Mutating a minibinder against a folate pathway kinase

The surface this binder covers is made mostly of loops, with a short stretch of helix at one edge. It belongs to 2-amino-4-hydroxy-6-hydroxymethyldihydropteridine pyrophosphokinase from Gammaproteobacteria, an enzyme of folate synthesis.

Target sequence: MNSSEAIPQRDRHLVIVSVGSNIDPETNLRKARHILDNEVELLGEATVIQTEPDGYQQQPDFLNGAYLLGTTLDYEDFNQYLKQVEKRLGRVKGPIKSGPRCIDLDIIIWDGNVVHSDYTDNKHYVIQPVDELIRNHSIRLCGQ

Starting minibinder, 71 residues: QTEVERLLEALVRVVEEAQAAGGRDLPEYKRRFAEIARELEREAAKLPPNQRESLRAQGRIFGKFLFASIQ

Computed backbone of the complex, before any changes:
């Protein structure tokens, strides 16, 4: 090979994923963390906070957190992986309106880029845990 | 749409109707809720354990909020 840069290599992606639950939330957050710790590179976790429901009010408060993860999967494949983790944790499609959930896992930051409107819309249940990870791991956001 | 999804949707609808009624006919709404919850329990027994637990928890949450939403 003329140059070693021609070998196909994948850079690891640095990802912040928000987590939320209001069905057995302590148990389900623990199970989610355990799966992620065993199956992806878990680099950090935020302090869990309790928050009131956004939108549909006739449900229990949420526990919310975030994880800093490393993955070699691209965005689409990693998002599908997270959907499969939710299903493995027993997520059952709920009623038409937003209702109680055993687990939500959403990609918020992808390689320093904000990719979820809950962050840009300043939703405190996302902002607080995600900003903790950004601060604690010295993550630089792109475009700011 | 699965039978579980249909039954959960029906539970939420009962809670929403009871709230809109503002306390009128509460015994009727409780009876309808209990009937749907019974069917939901039979369907839950057919599911893998983690989904069964999640489904049962959703039913309990809606039942709790049925009574708390009446003012």
């Amino acid at each position: 090979m003329n140059s070693s840069e021609a070998i196909p290599q994948r850079d690891r992606h640095l990802v912040i994923v928000s987590v939320g639950s209001n069905i057995d939330p302590e148990t389900n957050l623990r199970k989610a963390r355990h799966i992620l710790d065993n199956e992806v590179e878990l680099l950090g976790e935020a302090t869990v906070i309790q928050t009131e429901p956004d939108g549909y009010q006739q449900q229990p408060d949420f526990l919310n957190g975030a994880y800093l993860l490393g993955t070699t999967l691209d965005y689409e494949d990693f998002n599908q992986y997270l959907k499969q983790v939710e299903k493995r944790l027993g997520r059952v499609k709920g009623p038409i309106k937003s209702g109680p959930r055993c687990i939500d896992l959403d990609i918020i930051i992808w390689d320093g880029n904000v990719v979820h409107s809950d962050y840009t819309d300043n939703k405190h249940y996302v902002i607080q845990p995600v900003d903790e990870l950004i601060r604690n791991h010295s993550i630089r956001l792109c475009g700011q | 749409q699965t039978e579980v999804e249909r039954l959960l949707e029906a539970l939420v609808r009962v809670v929403e109707e009871a709230q809109a009624a503002g306390g009128r006919d509460l015994p009727e709404y409780k009876r309808r809720f209990a009937e749907i919850a019974r069917e939901l329990e039979r369907e839950a027994a057919k599911l893998p354990p983690n989904q069964r637990e999640s489904l049962r928890a959703q039913g309990r949450i809606f039942g709790k909020f049925l009574f708390a939403s009446i003012q």

Each trial mutates the parent sequence, meaning the best design so far, and is judged against it. All structures and outcomes here are computed, and none has been checked by experiment.

What happens when binder leucine 8 is changed to valine? Prediction: the mutation is predicted to diminish binding. Valine is shorter and less suited to a helix, which may matter here in helix 1. Neither design is placed reliably on the target, however, so contacts cannot explain the result.

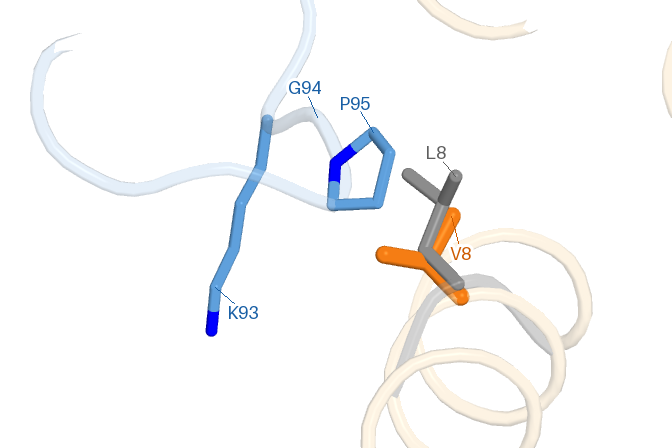
Leucine 8 to valine near target Lys93, Gly94 and Pro95, with the old binder laid onto the new pose, the old side chain gray, the new one orange and target residues blue. In every panel, a dashed line is a polar contact in that particular model; the discussion ignores those that don't recur across predictions.

How does valine 15 to tryptophan fare, also in helix 1? Prediction: it is predicted to destabilize the complex. The bulky indole ring may be hard to accommodate, though there is no trustworthy pose to check that against.

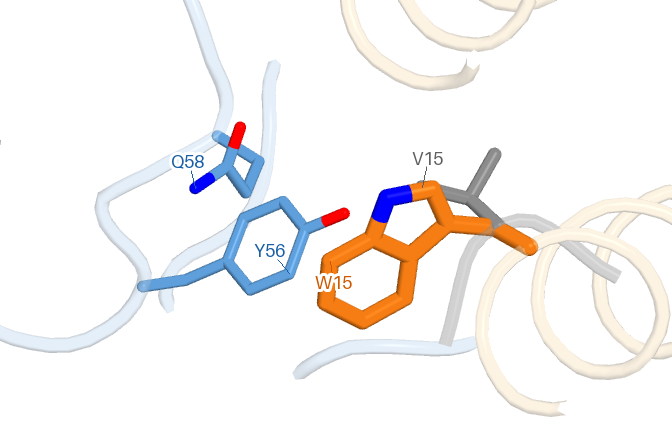
Valine 15 to tryptophan, with target Tyr56 and Gln58.

What about alanine 57 to valine, in helix 3? Prediction: binding is predicted to diminish. Valine adds a branch close to the backbone and favors helices less than alanine does, but with both poses uncertain the cause stays open.

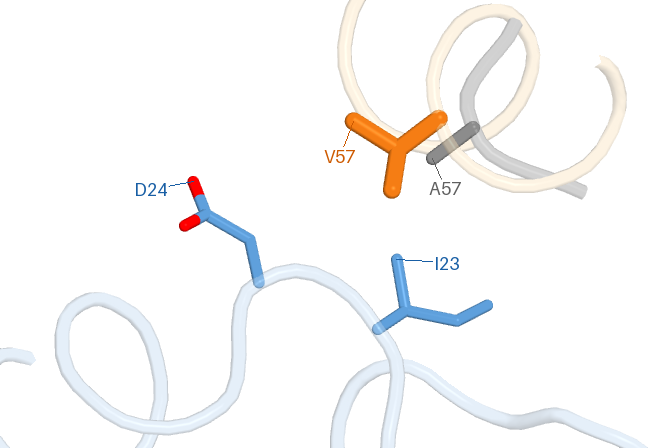
Alanine 57 to valine, with target Ile23 and Asp24.

Does isoleucine 61 to valine make a difference? Prediction: this helix 3 mutation is predicted to destabilize the complex. It removes a single carbon, and perhaps some useful hydrophobic surface, although the models give no dependable contacts.

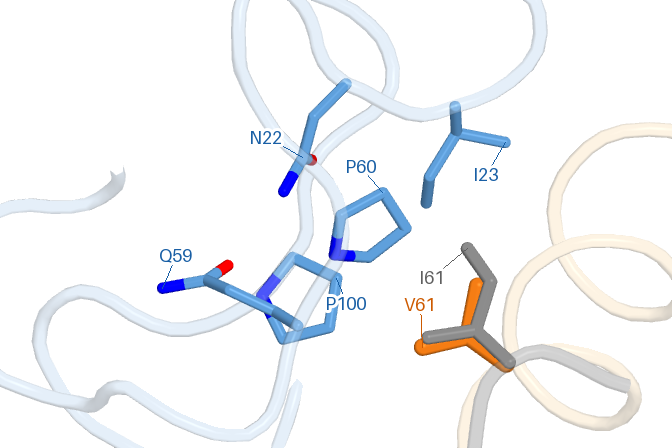
Isoleucine 61 to valine, with target Ile23, Gln59, Pro60 and Pro100.

What does asparagine 50 to glutamate do? Prediction: binding is predicted to stay about the same. Adding a negative charge to helix 3 leaves the binder's placement unresolved, and the starting design remains the parent sequence.

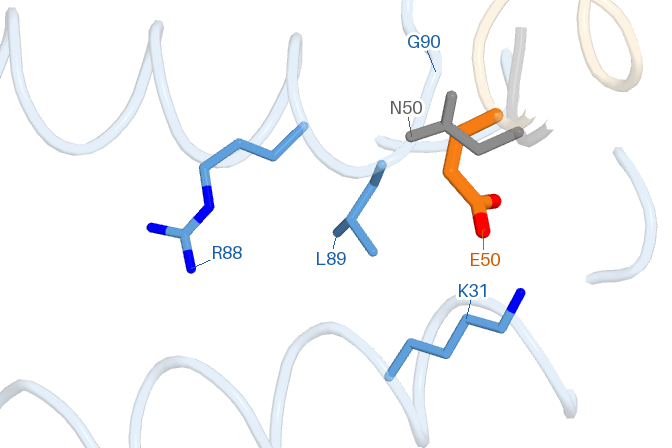
Asparagine 50 to glutamate, with target Arg88, Leu89 and Gly90.

What if isoleucine 61 to phenylalanine is paired with phenylalanine 65 to tyrosine? Prediction: together they are predicted to diminish binding. Helix 3 gains a ring at one site and a hydroxyl at the other. The pose is still uncertain, and neither mutation can be singled out.

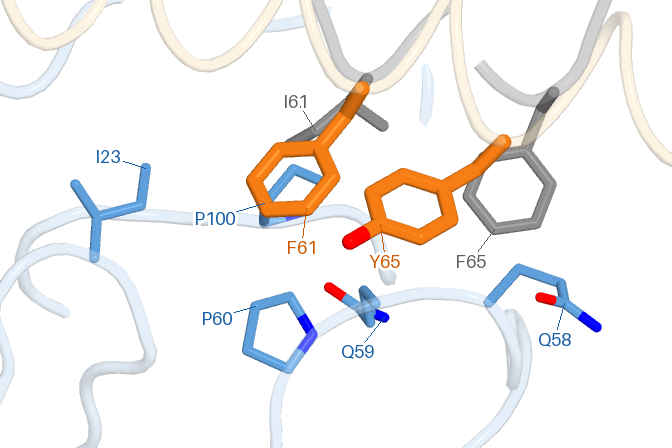
Isoleucine 61 to phenylalanine and phenylalanine 65 to tyrosine near target Gln58, Gln59 and Pro60, with the old binder laid onto the new pose.

How does asparagine 50 to proline compare? Prediction: it is predicted to stabilize the complex, and it enters the parent sequence. The binder now has a credible pose, with Pro50 just grazing target Arg88, Leu89 and Gly90. Such light contact suggests a backbone effect: proline's rigid ring may steady the beginning of helix 3 in a way that asparagine and glutamate cannot.

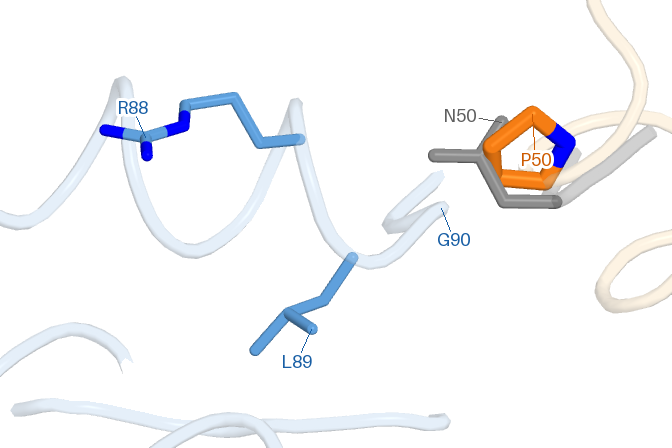
Asparagine 50 to proline, with target Arg88, Leu89 and Gly90.

What follows from leucine 8 to arginine? Prediction: the swap is predicted to destabilize the complex. Binder Leu8 rests against target Pro95, whereas the arginine variant has no reliable placement. Since valine also did worse, this site seems to prefer a nonpolar side chain with leucine's reach.

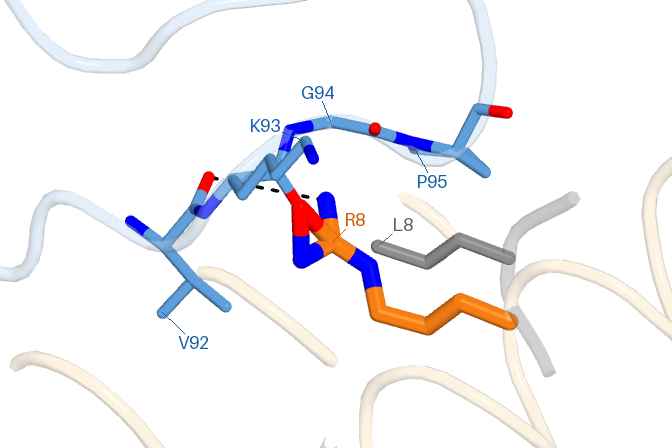
Leucine 8 to arginine, with target Val92 through Pro95.

What is the effect of phenylalanine 62 to tyrosine, in helix 3? Prediction: it is predicted to boost binding greatly, and it is carried forward. Phe62 lies against target Tyr56 and Pro100, while Tyr62 keeps only Pro100. Nearby, binder Gln58 gains a hydrogen bond to the backbone of target Val92. The added hydroxyl may therefore act indirectly, by adjusting how the helix sits.

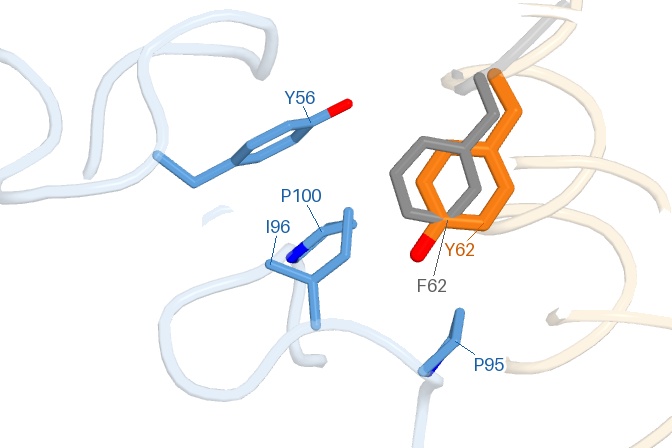
Phenylalanine 62 to tyrosine, with target Tyr56, Pro95, Ile96 and Pro100.

And proline 50 to glutamate? Prediction: this mutation is predicted to diminish binding. Glutamate presses against target Leu89, which proline only skims, but binder Gln51 loses its hydrogen bond to the backbone of target Lys87. That fits the idea that proline helps by positioning its neighbors.

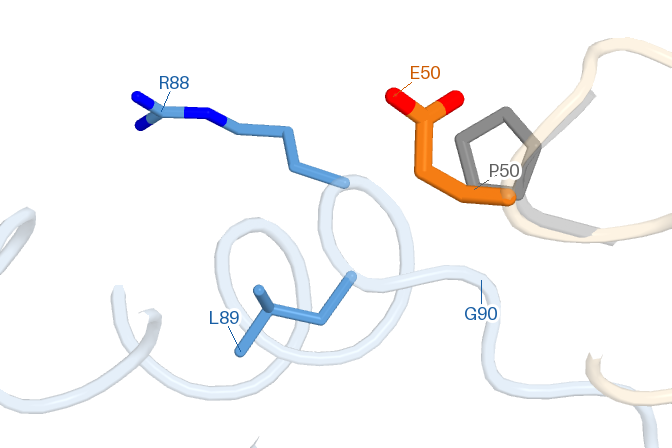
Proline 50 to glutamate, with target Arg88, Leu89 and Gly90.

Where does leucine 55 to alanine lead? Prediction: it is predicted to stabilize the complex, and the parent sequence keeps it. Both side chains merely brush target Val92 from helix 3. Elsewhere, binder Glu5, Pro50 and Ser54 gain packing against target Lys93, Gly90 and Val92, respectively, so trimming the leucine may let the binder settle closer.

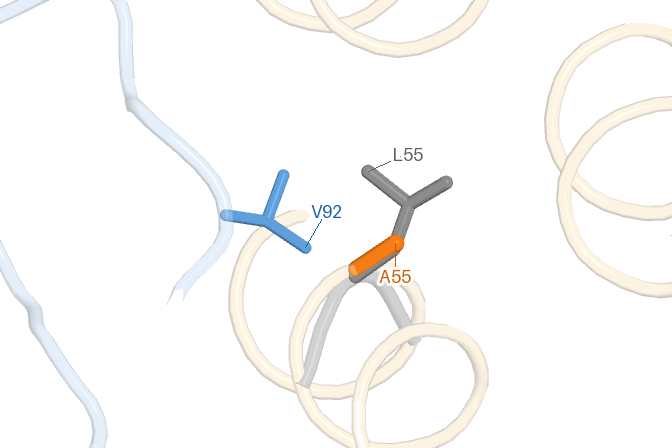
Leucine 55 to alanine, with target Val92.

What comes of phenylalanine 65 to serine together with leucine 66 to glycine? Prediction: the pair is predicted to boost binding, and both are kept. In helix 3, Phe65 touches target Gln58 and Gln59, while serine retains only the first. Leu66 has no consistent target contact, and glycine just grazes target Gln58. Binder Tyr62 also gains contact with target Tyr56. Less bulk may ease the fit, but the credit cannot be divided.

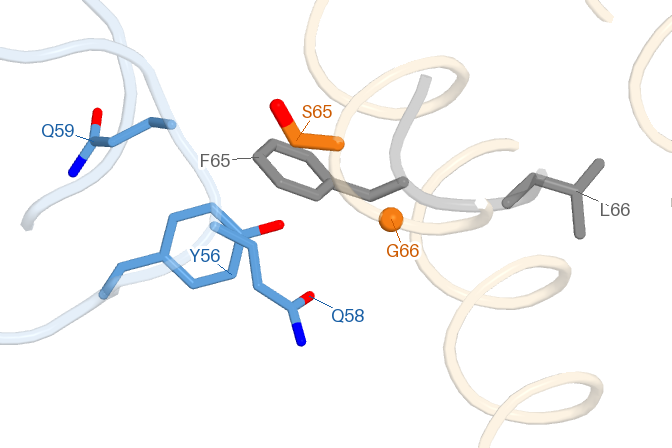
Phenylalanine 65 to serine and leucine 66 to glycine, with target Tyr56, Gln58 and Gln59.

How does binder glutamine 58 to serine turn out? Prediction: it is predicted to destabilize the complex. Glutamine hydrogen bonds to the backbone of target Val92, while serine only skims target Ile23 and Pro100. Binder Pro50 and Ser54 also lose their packing against target Gly90 and Val92. Serine is probably too short to tie helix 3 to this loop.

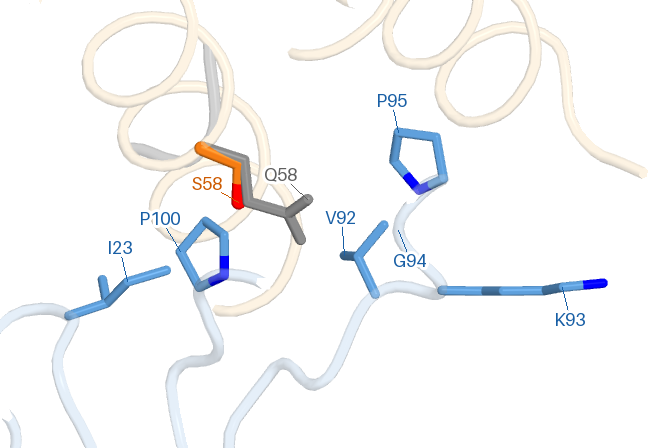
Glutamine 58 to serine, with target Ile23, Val92 and Pro100.

What about glutamate 5 to tryptophan, in helix 1? Prediction: it is predicted to leave binding essentially unchanged, so Glu5 stays. Tryptophan keeps the contact with target Lys93, spreads onto Gly94 and Pro95, and hydrogen bonds to the Gly94 backbone. Meanwhile binder Val12 loses its contact with target Pro95, which may cancel the gain.

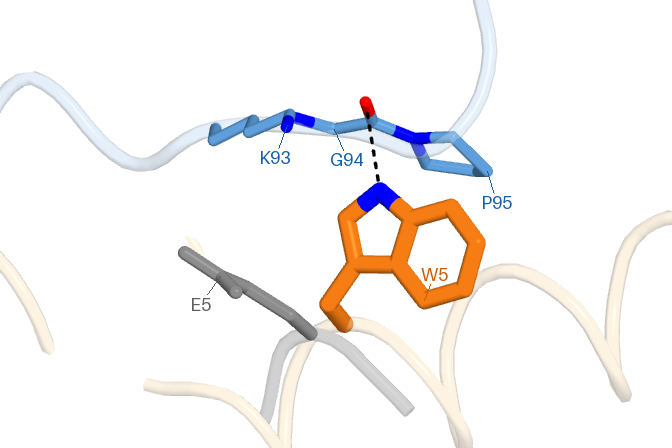
Glutamate 5 to tryptophan, with target Lys93, Gly94 and Pro95.

What does proline 50 to histidine do? Prediction: histidine is predicted to diminish binding. The contact shifts from target Gly90 to Leu89, and hydrogen bonds vanish between binder Gln51 and the target Lys87 backbone and between binder Ser69 and target Gln58. As with glutamate, reaching Leu89 seems a poor trade for proline's rigidity.

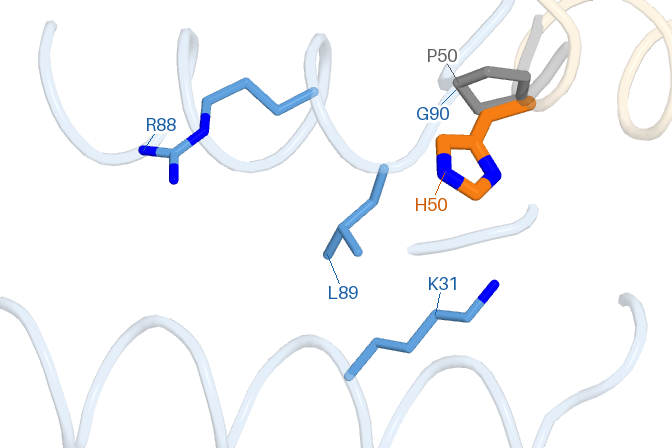
Proline 50 to histidine, with target Arg88, Leu89 and Gly90.

How do valine 12 to alanine and isoleucine 61 to phenylalanine fare together? Prediction: they are predicted to destabilize the complex severely. In the parent sequence, Val12 on helix 1 meets target Pro95 and Ile96, and Ile61 nestles against target Gln59, Pro60 and Pro100. The variant cannot be placed with confidence. Alanine may leave a gap and phenylalanine may crowd its site, but either or both could be responsible.

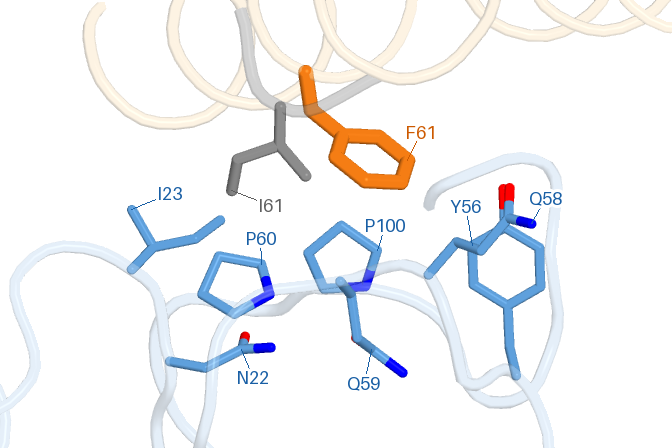
Isoleucine 61 to phenylalanine, with target Ile23, Gln59, Pro60 and Pro100.

What if leucine 8 to tryptophan comes with glycine 66 to glutamine? Prediction: the combination is predicted to diminish binding. Trp8 touches target Pro95 as leucine does, while position 66 goes from grazing target Gln58 to leaning on Ile96. Binder Tyr62 also reaches Ile96, and binder Gln58 and Ser65 gain hydrogen bonds to the target's Pro100 backbone and Tyr56, respectively. In helix 1, though, Glu9 leaves target Pro95, Val12 leaves target Ile96, and Gln19 loses its hydrogen bond to target Gln58. Those losses appear to outweigh the gains, whichever mutation causes them.

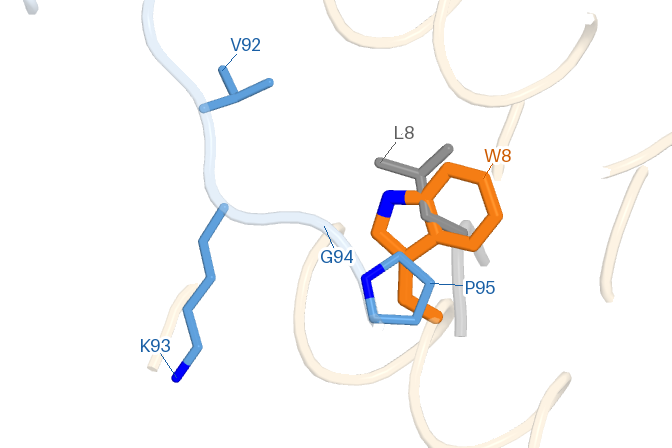
Leucine 8 to tryptophan, with target Val92 through Pro95.

What happens with serine 65 to tyrosine? Prediction: it is predicted to boost binding, and it joins the parent sequence. Serine contacts only target Gln58, while tyrosine lies along Gln58, Gln59 and Pro60. Binder Ser69 gains packing against target Gln58, although Tyr62 gives up target Tyr56. A broad, flat ring plausibly covers this loop better, which hints that the earlier paired gain did not depend on a small residue at 65.

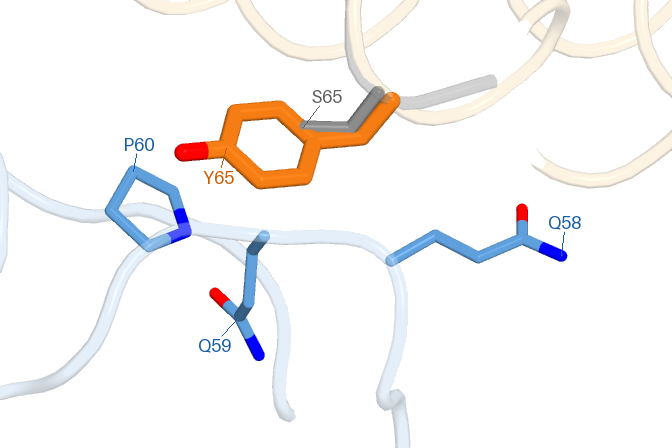
Serine 65 to tyrosine, with target Gln58, Gln59 and Pro60.

That variant is the best overall, with a confidently modelled interface and far better predicted binding than the start. It carries asparagine 50 to proline, leucine 55 to alanine, phenylalanine 62 to tyrosine, phenylalanine 65 to tyrosine and leucine 66 to glycine.

Final sequence: QTEVERLLEALVRVVEEAQAAGGRDLPEYKRRFAEIARELEREAAKLPPPQRESARAQGRIYGKYGFASIQ

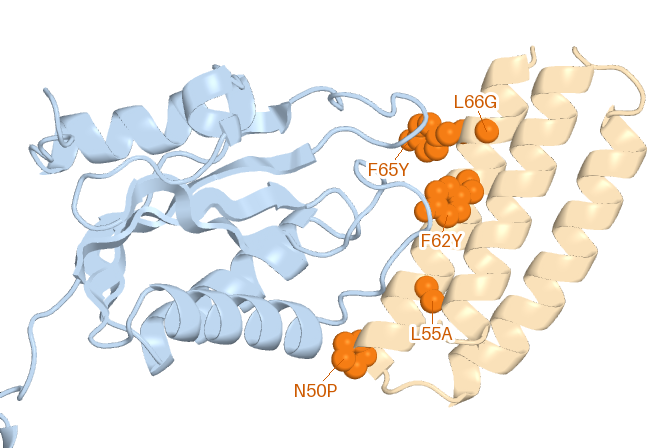
The whole final complex, with the target pale blue, the binder pale orange and side chains that differ from the start as orange spheres.

The predictions favor a binder that packs against the target's loop prolines and hydrogen bonds to its exposed backbone. On helix 1, that means aliphatic Leu8 and Val12 against target Pro95, with Val12 also reaching Ile96. On helix 3, it means Ile61 among target Ile23, Gln59, Pro60 and Pro100, Tyr62 against target Pro95 and Pro100, and Tyr65 along target Gln58 to Pro60. Polar binder residues Gln51, Ser54 and Gln58 bond to the backbones of target Lys87, Gly90 and Val92, while binder Gln19 and Ser69 hold target Gln58.

The models also prefer proline at binder position 50 and alanine at 55 and 57. They disfavor valine or arginine at 8, tryptophan at 15, and shorter side chains at 58 or 61. Phenylalanine at 61 is suspect too, though it appears only in paired mutations. Extra contacts in one place do not reliably improve predicted binding when they cost established ones elsewhere.